# Side-chain replacements in a nanobody designed against a YlxR domain-containing protein

The target is a YlxR domain-containing protein from Tissierellia.

Target sequence: MRRCVVCMEGAPKNELLRIVKTDDGVVFDKSGKMNGRGAYVMKDEKCLLSPKLRDKLQAALKINIKNEDFEVLLDNIKKESE

Starting nanobody, numbered sequentially along the chain: EVQLVESGGGTVQPGGSLRLSCEVSGTIGRIIFAGWDRQAPGKQRELVATITKNGWTYYADSVKGRFAISRDKDKNTVYLEMNNLKPEDTAVYYCDVVAYIPGSDGQIESWGQGTQVTVSS

Co-folded model of the target and the binder:
């Protein structure tokens, strides 16, 4: 069980996406096994398309996310949810 | 410096239609997220619909198939087409946008003042 950083509800890991801080920004951790600080977001468009998503991720990962990195992250998550 | 002007609300009979508009002006970069929330009297504010810069959309289950969100990139305008309106859709509808701050890696979220939608016989 992990808590979604957007809605703050707990869910099994298979209902969540893991986002990991890297040296170059943030990435979607499809395997769930990347080293580093991670944050979880529900596999629910209510959370994934929340206007608060970027701020919640920045707080949880304790980083600033660059504009272009956030756009890449959203594109990658969208591909995964298709 | 950012202003949101909402319009298109009003009173309609059940089964009717309305089109809400939200015009965004001021010193902002491109819109990343745009959406509509609503709040009925005595109820919590709920997210109704969202659209991203690249066209990814979300709709609350209660409005799927009846509402359509869209945006006009050239005018920084967001629309919510509401069809087959029901009494439970009665609420104040708020436009919410998140846009880049020009010249930075920052973003700003702005809310409208809300527009009343009333669905009654």
């Amino acid at each position: 069980m992990r808590r979604c950083v957007v809605c703050m509800e707990g869910a099994p890991k298979n209902e969540l996406l893991r986002i990991v801080k890297t040296d170059d920004g943030v990435v979607f951790d499809k395997s769930g096994k990347m080293n580093g600080r991670g944050a979880y977001v529900m596999k629910d468009e209510k959370c994934l398309l929340s206007p608060k998503l970027r701020d919640k991720l920045q707080a949880a990962l304790k980083i600033n996310i660059k504009n272009e990195d956030f756009e890449v992250l959203l594109d990658n998550i969208k591909k995964e949810s298709e | 410096e950012v202003q949101l002007v909402e319009s298109g609300g009003g009173t309609v009979q059940p089964g009717g239609s309305l089109r809400l508009s939200c015009e965004v002006s001021g010193t902002i970069g491109r819109i990343i997220f745009a959406g509509w929330d609503r709040q009925a009297p005595g109820k919590q504010r709920e997210l109704v619909a969202t659209i991203t810069k690249n066209g990814w959309t979300y709709y609350a289950d209660s409005v799927k198939g009846r509402f359509a969100i869209s945006r006009d990139k050239d005018k920084n305008t967001v629309y919510l087409e509401m069809n087959n309106l029901k009494p439970e859709d009665t609420a104040v509808y708020y436009c919410d946008v998140v846009a880049y701050i020009p010249g930075s890696d920052g973003q700003i979220e702005s809310w409208g003042q809300g527009t009343q939608v009333t669905v009654s016989s």

All structures and binding outcomes described here are computational predictions, and none has been measured.

1. The first candidate introduces Thr57Ser into the starting design, which is the reference until a candidate improves on it. Thr57, in CDR2, only grazes target Glu45 and Leu49. Computed binding is essentially unchanged, and the replacement is not kept. Serine makes the same marginal contacts, which suggests that the threonine methyl group contributes little.

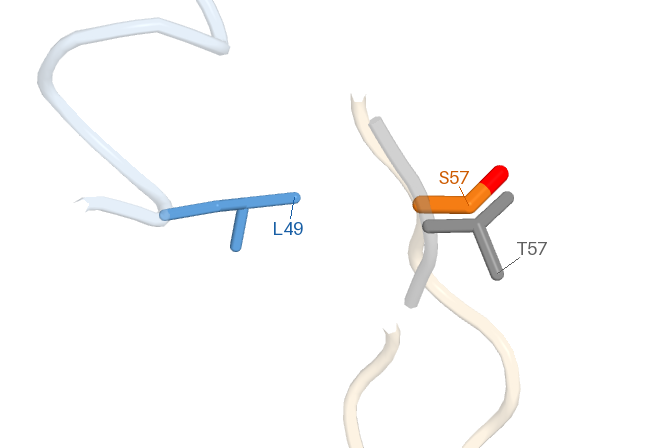
Thr57Ser beside target Leu49, with the old side chain in gray, the new one in orange and the target in blue. The close-ups each come from a single predicted structure, whose polar contacts are dashed; some don't hold up in repeat predictions, and the text doesn't count them.

2. Thr50Leu/Tyr58Phe alters two CDR2 residues that rest on target Leu49, with Tyr58 also lying against target Glu45 and Lys46. The pair is predicted to impair binding and is discarded. No reliable binding geometry emerges, so crowding by the larger leucine and loss of the tyrosine hydroxyl both remain possible causes.

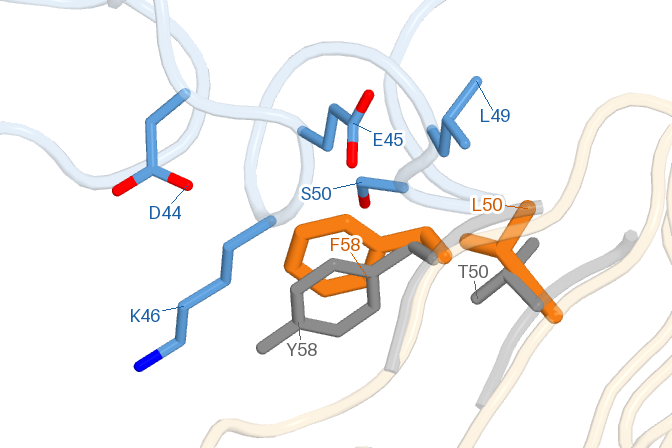
Thr50Leu/Tyr58Phe superimposed on the reference pose, with target Asp44, Glu45, Lys46, Leu49 and Ser50.

3. Ala34Gly removes the methyl group of a CDR1 residue that has no persistent contact with the target. The modelled interaction holds level, and the reference stands. Gly34 is no more engaged than alanine. Binder Asn54 gains a backbone hydrogen bond to target Lys78 and binder Trp56 reaches target Ser81, without evident benefit.

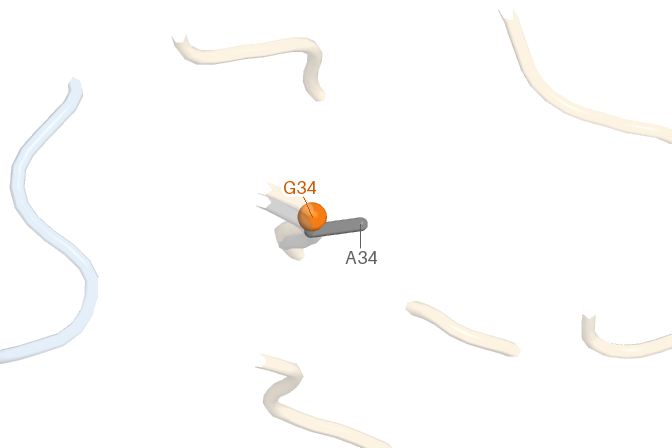
Ala34Gly, with no target residue near enough to be drawn.

4. In Phe33Pro/Thr52Gly, the CDR1 phenylalanine being replaced covers target Leu49, Pro51, Phe70 and Leu74, whereas Thr52 of CDR2 merely brushes Leu49. Computed binding goes down, and neither replacement is kept. The candidate cannot be placed on the target with confidence. Removing an aromatic ring from a hydrophobic patch is a plausible cause, although proline and glycine could each disturb the backbone.

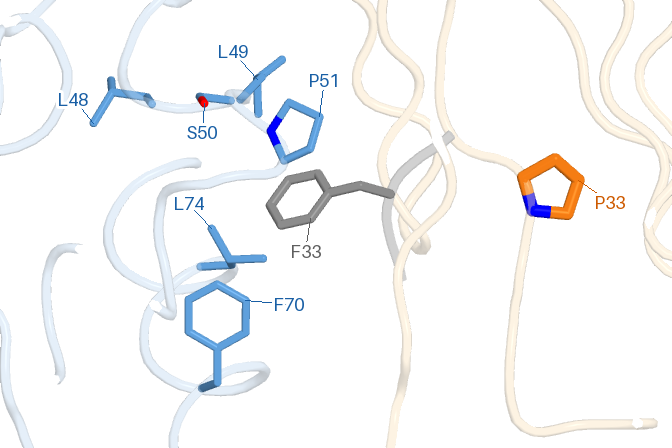
Phe33Pro overlaid on the reference pose, among target Leu48, Leu49, Ser50, Pro51, Phe70 and Leu74.

5. Asp105Ala/Glu109Tyr removes two acidic groups from CDR3. Asp105 forms a backbone hydrogen bond with target Arg54, lies against Lys66 and bonds to the Asn67 backbone, close to the target's like-charged Glu68. Binder Glu109 forms a salt bridge with target Lys52. The modelled interaction gets weaker, leaving the reference in place. The new contacts are uncertain, but lost polar interactions may outweigh any relief of repulsion.

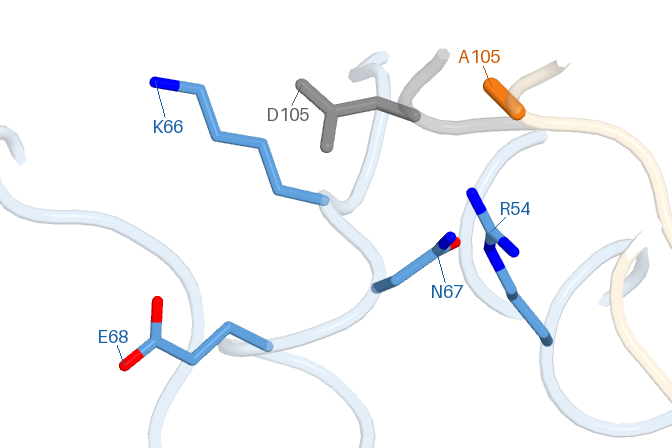
Asp105Ala with target Arg54, Lys66, Asn67 and Glu68.

6. Thr52Ser/Tyr58Leu shrinks two CDR2 side chains, the first at the fringe of target Leu49 and the second against target Glu45, Lys46 and Leu49. Predicted binding stays about the same, and the pair is not adopted. Ser52 remains peripheral, while Leu58 loses Leu49 but keeps Glu45 and Lys46. An aliphatic side chain therefore seems able to do much of the ring's work here.

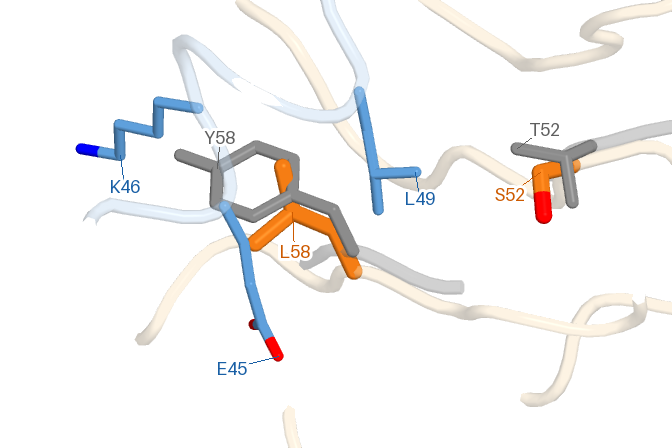
Thr52Ser/Tyr58Leu with target Glu45, Lys46 and Leu49.

7. Thr50Pro/Lys53Ile also lies in CDR2, where Thr50 contacts target Leu49 and Lys53 forms a salt bridge with target Glu71. Computed binding goes up sharply, and this candidate becomes the reference. Pro50 still meets Leu49, and Ile53 rests on Glu71 without the charge pairing. Elsewhere, binder Asn54 gains a backbone hydrogen bond to target Lys78, binder Trp56 exchanges target Glu45 for Ser81, and binder Ile32 leaves target Phe70. The two conformationally restricted residues may seat CDR2 more favorably, but their contributions cannot be separated.

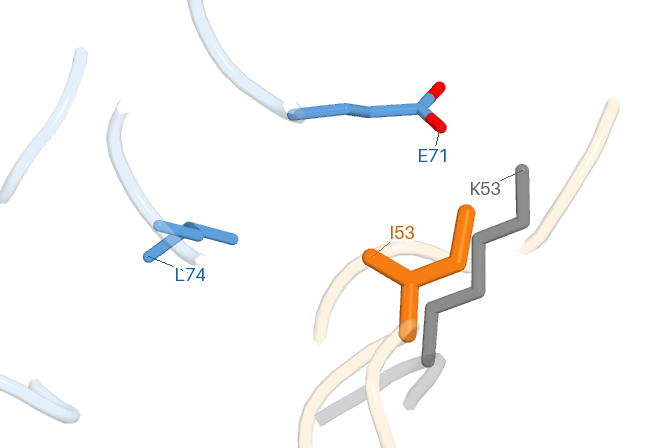
Lys53Ile with target Glu71 and Leu74.

8. Ile32Leu moves the branch point of a CDR1 side chain that now only skims target Arg54. The replacement is predicted to improve binding and is carried forward. Leu32 lies against target Phe70, restoring a contact that this position made in the starting design. Because the two residues are isomers, the gain probably reflects a shape better suited to reaching the ring.

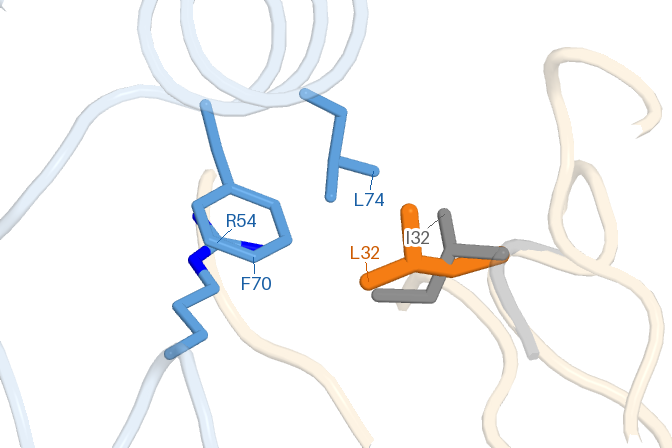
Ile32Leu with target Arg54, Phe70 and Leu74.

9. Ala34Gly/Glu109Leu changes the non-contacting CDR1 alanine and the CDR3 glutamate that pairs with target Lys52. The modelled interaction weakens, so the reference is retained. Neither new residue holds a steady contact with the target. Since Ala34Gly alone is neutral in the starting design, loss of the salt bridge is the likelier cause.

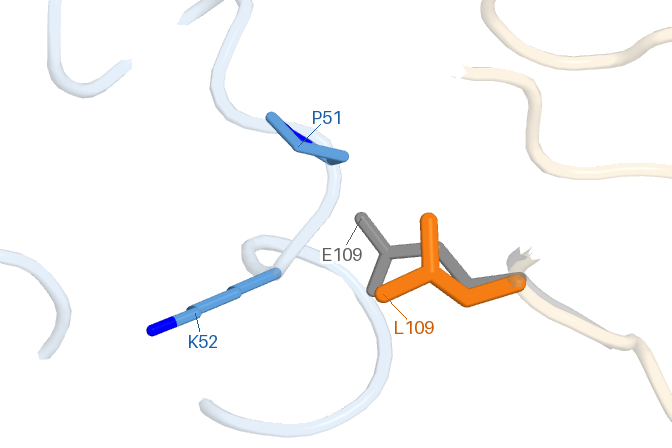
Glu109Leu with target Pro51 and Lys52.

10. Thr52Ala/Tyr58Trp trims the CDR2 residue bordering target Leu49 and enlarges the ring that lies on target Glu45 and Lys46. Computed binding goes up, and both replacements enter the reference. Trp58 keeps the same partners, and Ala52 lightly touches target Leu49 and Leu74. Binder Phe33 moves from target Ser50 onto Leu49, Phe70 and Leu74. Better burial of this hydrophobic patch may explain the gain, which cannot be assigned to either replacement alone.

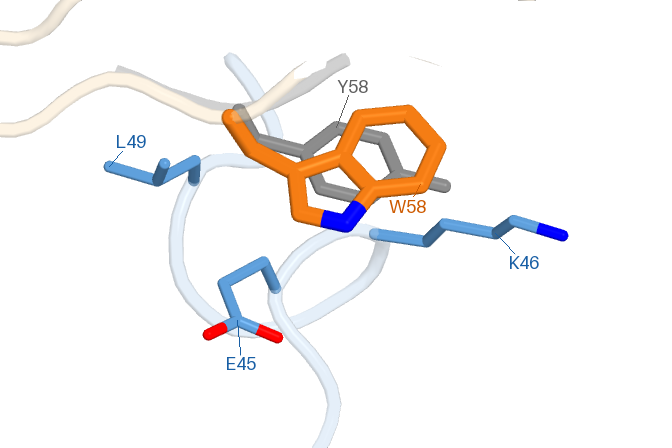
Tyr58Trp with target Glu45, Lys46 and Leu49.

11. Trp58Phe puts a smaller ring where the indole meets target Glu45 and Lys46. There is no appreciable change in predicted binding, and tryptophan stays. Phe58 contacts the same residues, implying that neither the extra area of the indole nor its NH group is essential.

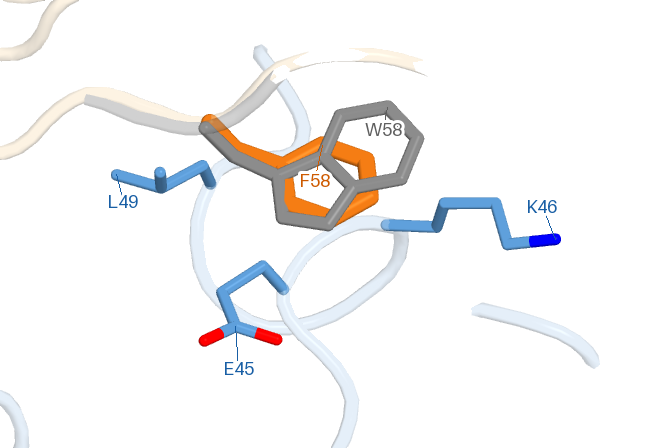
Trp58Phe with target Glu45, Lys46 and Leu49.

12. Leu32Asp/Tyr100His replaces the leucine on target Phe70 and a CDR3 tyrosine that lies along target Asn67 and Glu71, hydrogen bonding to the latter. The modelled interaction gets much weaker, and the pair is rejected. Asp32 forms a salt bridge with target Arg54 while remaining against Phe70. His100 bonds to Asn67 but loses Glu71, and binder Ser104 loses its backbone bond to Asn67. The new polar contacts probably fail to repay the cost of placing a charge against a hydrophobic ring and giving up the tyrosine's reach.

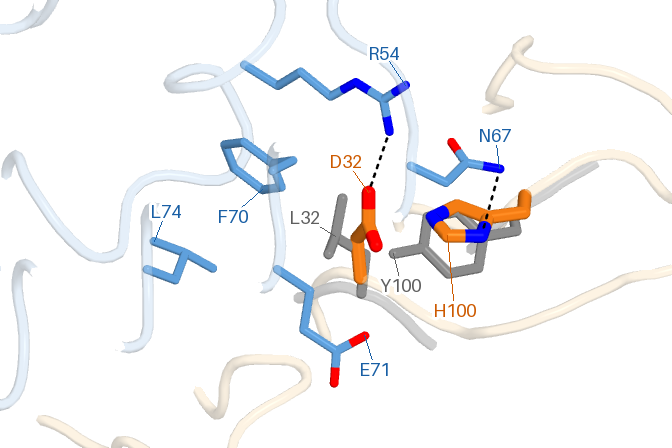
Leu32Asp/Tyr100His with target Arg54, Asn67, Phe70, Glu71 and Leu74.

13. Asp96Trp substitutes a large aromatic group for a CDR3 aspartate that scarcely reaches target Pro51. Binding is predicted to improve, making this candidate the reference. Trp96 packs against Pro51, while binder Phe33 gives up that contact. Proline rings associate well with aromatic faces, so the indole is likely a more suitable partner than a short, charged side chain.

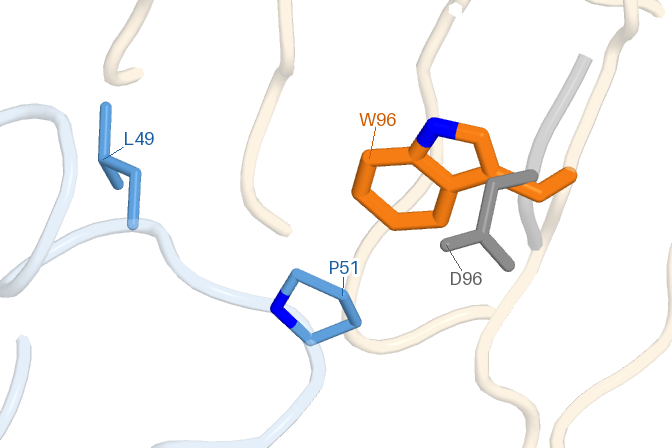
Asp96Trp with target Leu49 and Pro51.

14. Asn54Tyr/Gln107Tyr exchanges two amides for rings. Asn54, in CDR2, hydrogen bonds to target Asp75 and makes a backbone bond with Lys78, while Gln107, in CDR3, lies against target Arg54 and bonds to it. Computed binding falls steeply, and the reference stands. The complex has no dependable modelled arrangement, so it is only an inference that one or both tyrosines are too bulky for these polar sites.

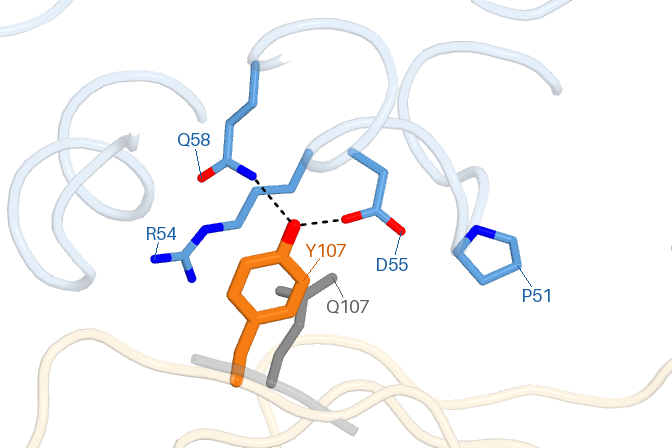
Gln107Tyr with target Pro51, Arg54, Asp55 and Gln58.

15. Trp58Tyr/Trp96Phe reduces two indoles to single rings, the first on target Glu45 and Lys46 and the second on target Pro51. The combination is predicted to impair binding and is not kept. Both rings retain their partners, although binder Glu109 now lies near the like charge of target Asp55. Given the tolerance for phenylalanine at position 58, reduced coverage of Pro51 is a reasonable explanation, but an effect of Tyr58 is not excluded.

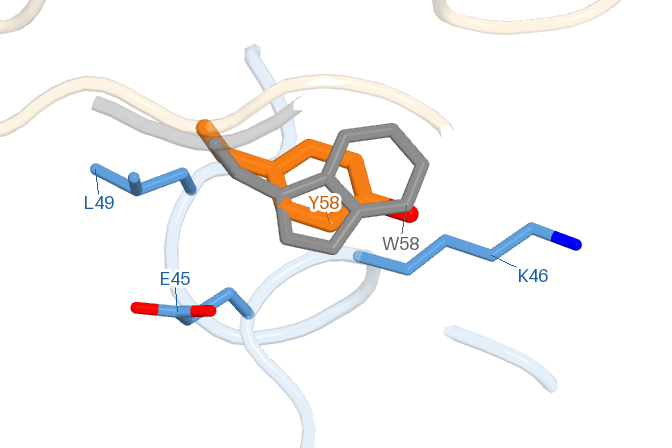
Trp58Tyr with target Glu45, Lys46 and Leu49.

16. Leu32Phe/Ser104Tyr enlarges the CDR1 residue on target Phe70 and a CDR3 serine whose backbone bonds to target Asn67. A far weaker modelled interaction results, and both replacements are dropped. The new residues preserve those contacts, but binder Asp105 and Gln107 lose their hydrogen bonds to target Arg54. Added bulk at either position may disturb the fit of CDR3 around this arginine.

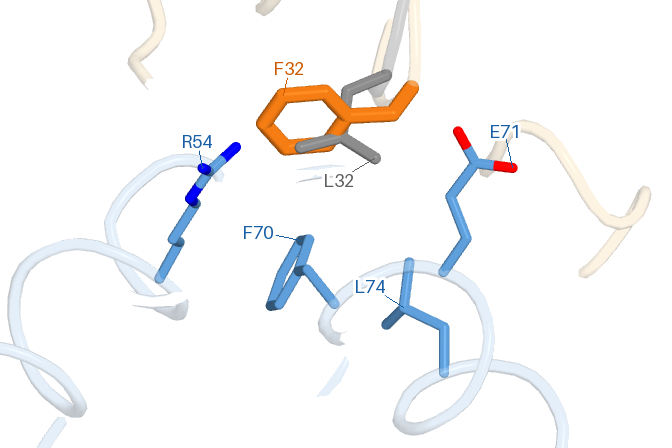
Leu32Phe with target Arg54, Phe70, Glu71 and Leu74.

17. Ser104Thr adds a methyl group to the same serine, which bonds to target Asn67. Computed binding is effectively unaltered, and serine is retained. Thr104 keeps the hydrogen bond, as is reasonable for a contact made through the backbone.

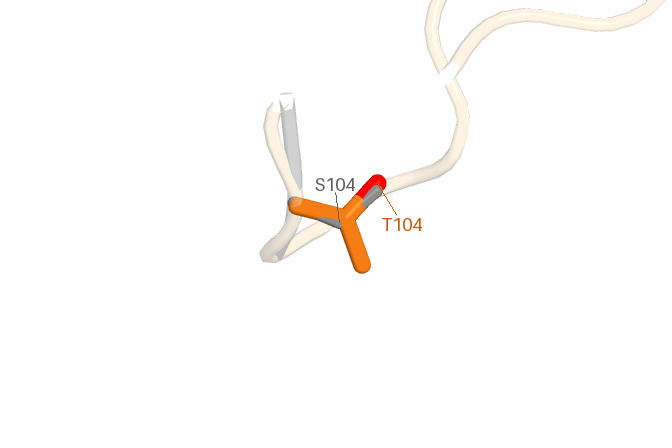
Ser104Thr, with no target residue close enough to be shown.

18. Trp56Phe alters the CDR2 residue that spans target Glu45, Leu48, Leu49, Ile77, Lys78 and Ser81. Predicted binding is severely impaired, so tryptophan remains. Phe56 holds on to Leu49, Lys78 and Ser81 but no longer reaches Glu45, Leu48 or Ile77. The full indole appears necessary to fill the space between these two helical stretches of the target.

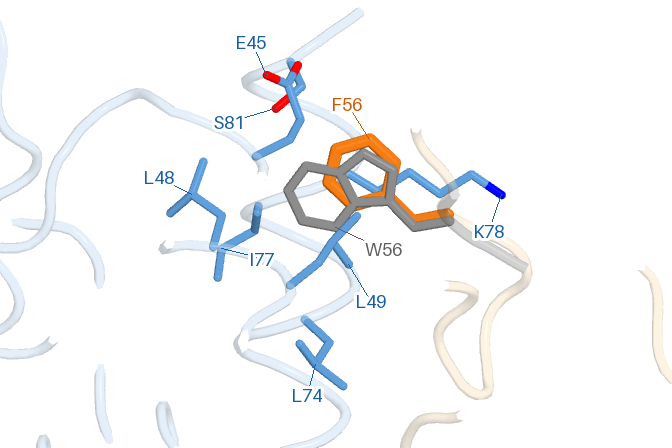
Trp56Phe with target Glu45, Leu48, Leu49, Leu74, Ile77, Lys78 and Ser81.

19. Ala34Gly is made in the current reference, where Ala34 still has no stable target contact. The modelled interaction is about as strong as before, and alanine is kept. Gly34 makes no contact of its own. Binder Arg30 loses its salt bridge to target Glu71 and binder Tyr100 no longer packs against that residue, and the contacts do not explain why these losses are tolerated.

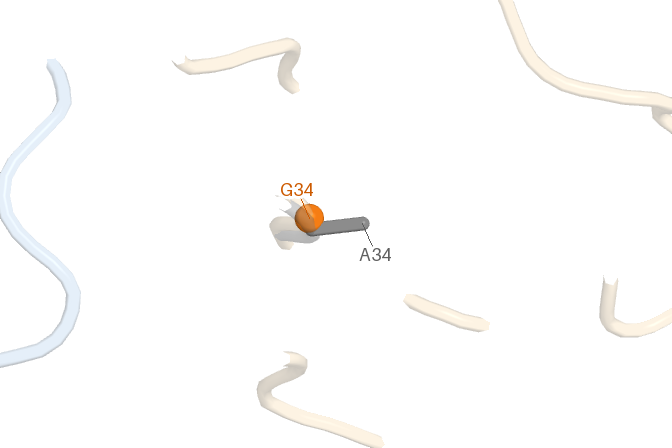
Ala34Gly, which has no target residue within drawing distance.

The best design overall is candidate 13, which carries Ile32Leu/Thr50Pro/Thr52Ala/Lys53Ile/Tyr58Trp/Asp96Trp. Its computed binding is far stronger than that of the starting nanobody, and its interface is predicted with confidence.

Final sequence: EVQLVESGGGTVQPGGSLRLSCEVSGTIGRILFAGWDRQAPGKQRELVAPIAINGWTWYADSVKGRFAISRDKDKNTVYLEMNNLKPEDTAVYYCWVVAYIPGSDGQIESWGQGTQVTVSS

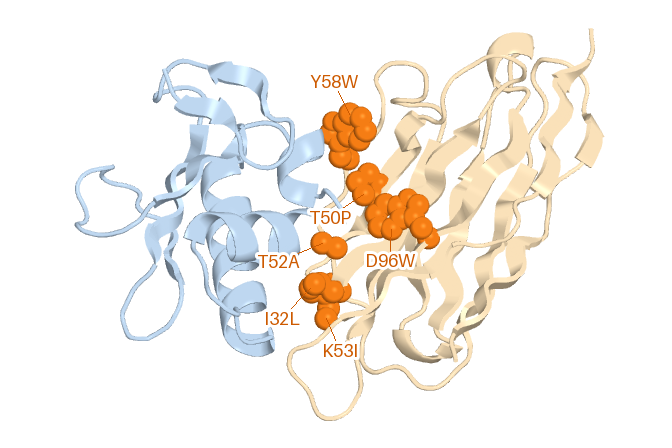
The final complex, with the target in pale blue, the binder in pale orange and the side chains that differ from the start as orange spheres.

The predictions favor a binder that covers the target's hydrophobic surface with closely fitting nonpolar side chains. Single replacements support Trp56 between the helices bearing target Leu48 and Ile77, Trp96 on target Pro51, and Leu32 on target Phe70. Binder Phe33 covers target Leu49, Phe70 and Leu74, and binder Val98 adds to the contact with target Pro51. In CDR2, Pro50 with Ile53 and Ala52 with Trp58 are favored as pairs, although phenylalanine serves about equally at position 58.

Around this core, the predictions favor keeping the binder's polar contacts: Asn54 with target Asp75 and Lys78, Tyr100 with target Glu71, Asp105 and Gln107 with target Arg54, and Glu109 with target Lys52. This evidence is less direct, because it comes from paired replacements. Small changes at binder positions 34, 57 and 104 make little computed difference. The changes to avoid are a smaller ring at position 56 and, as far as the pairs show, loss of the ring at 33 or the acid at 109, a smaller ring at 96, charge or extra bulk at 32, and large aromatic groups at 54, 104 or 107.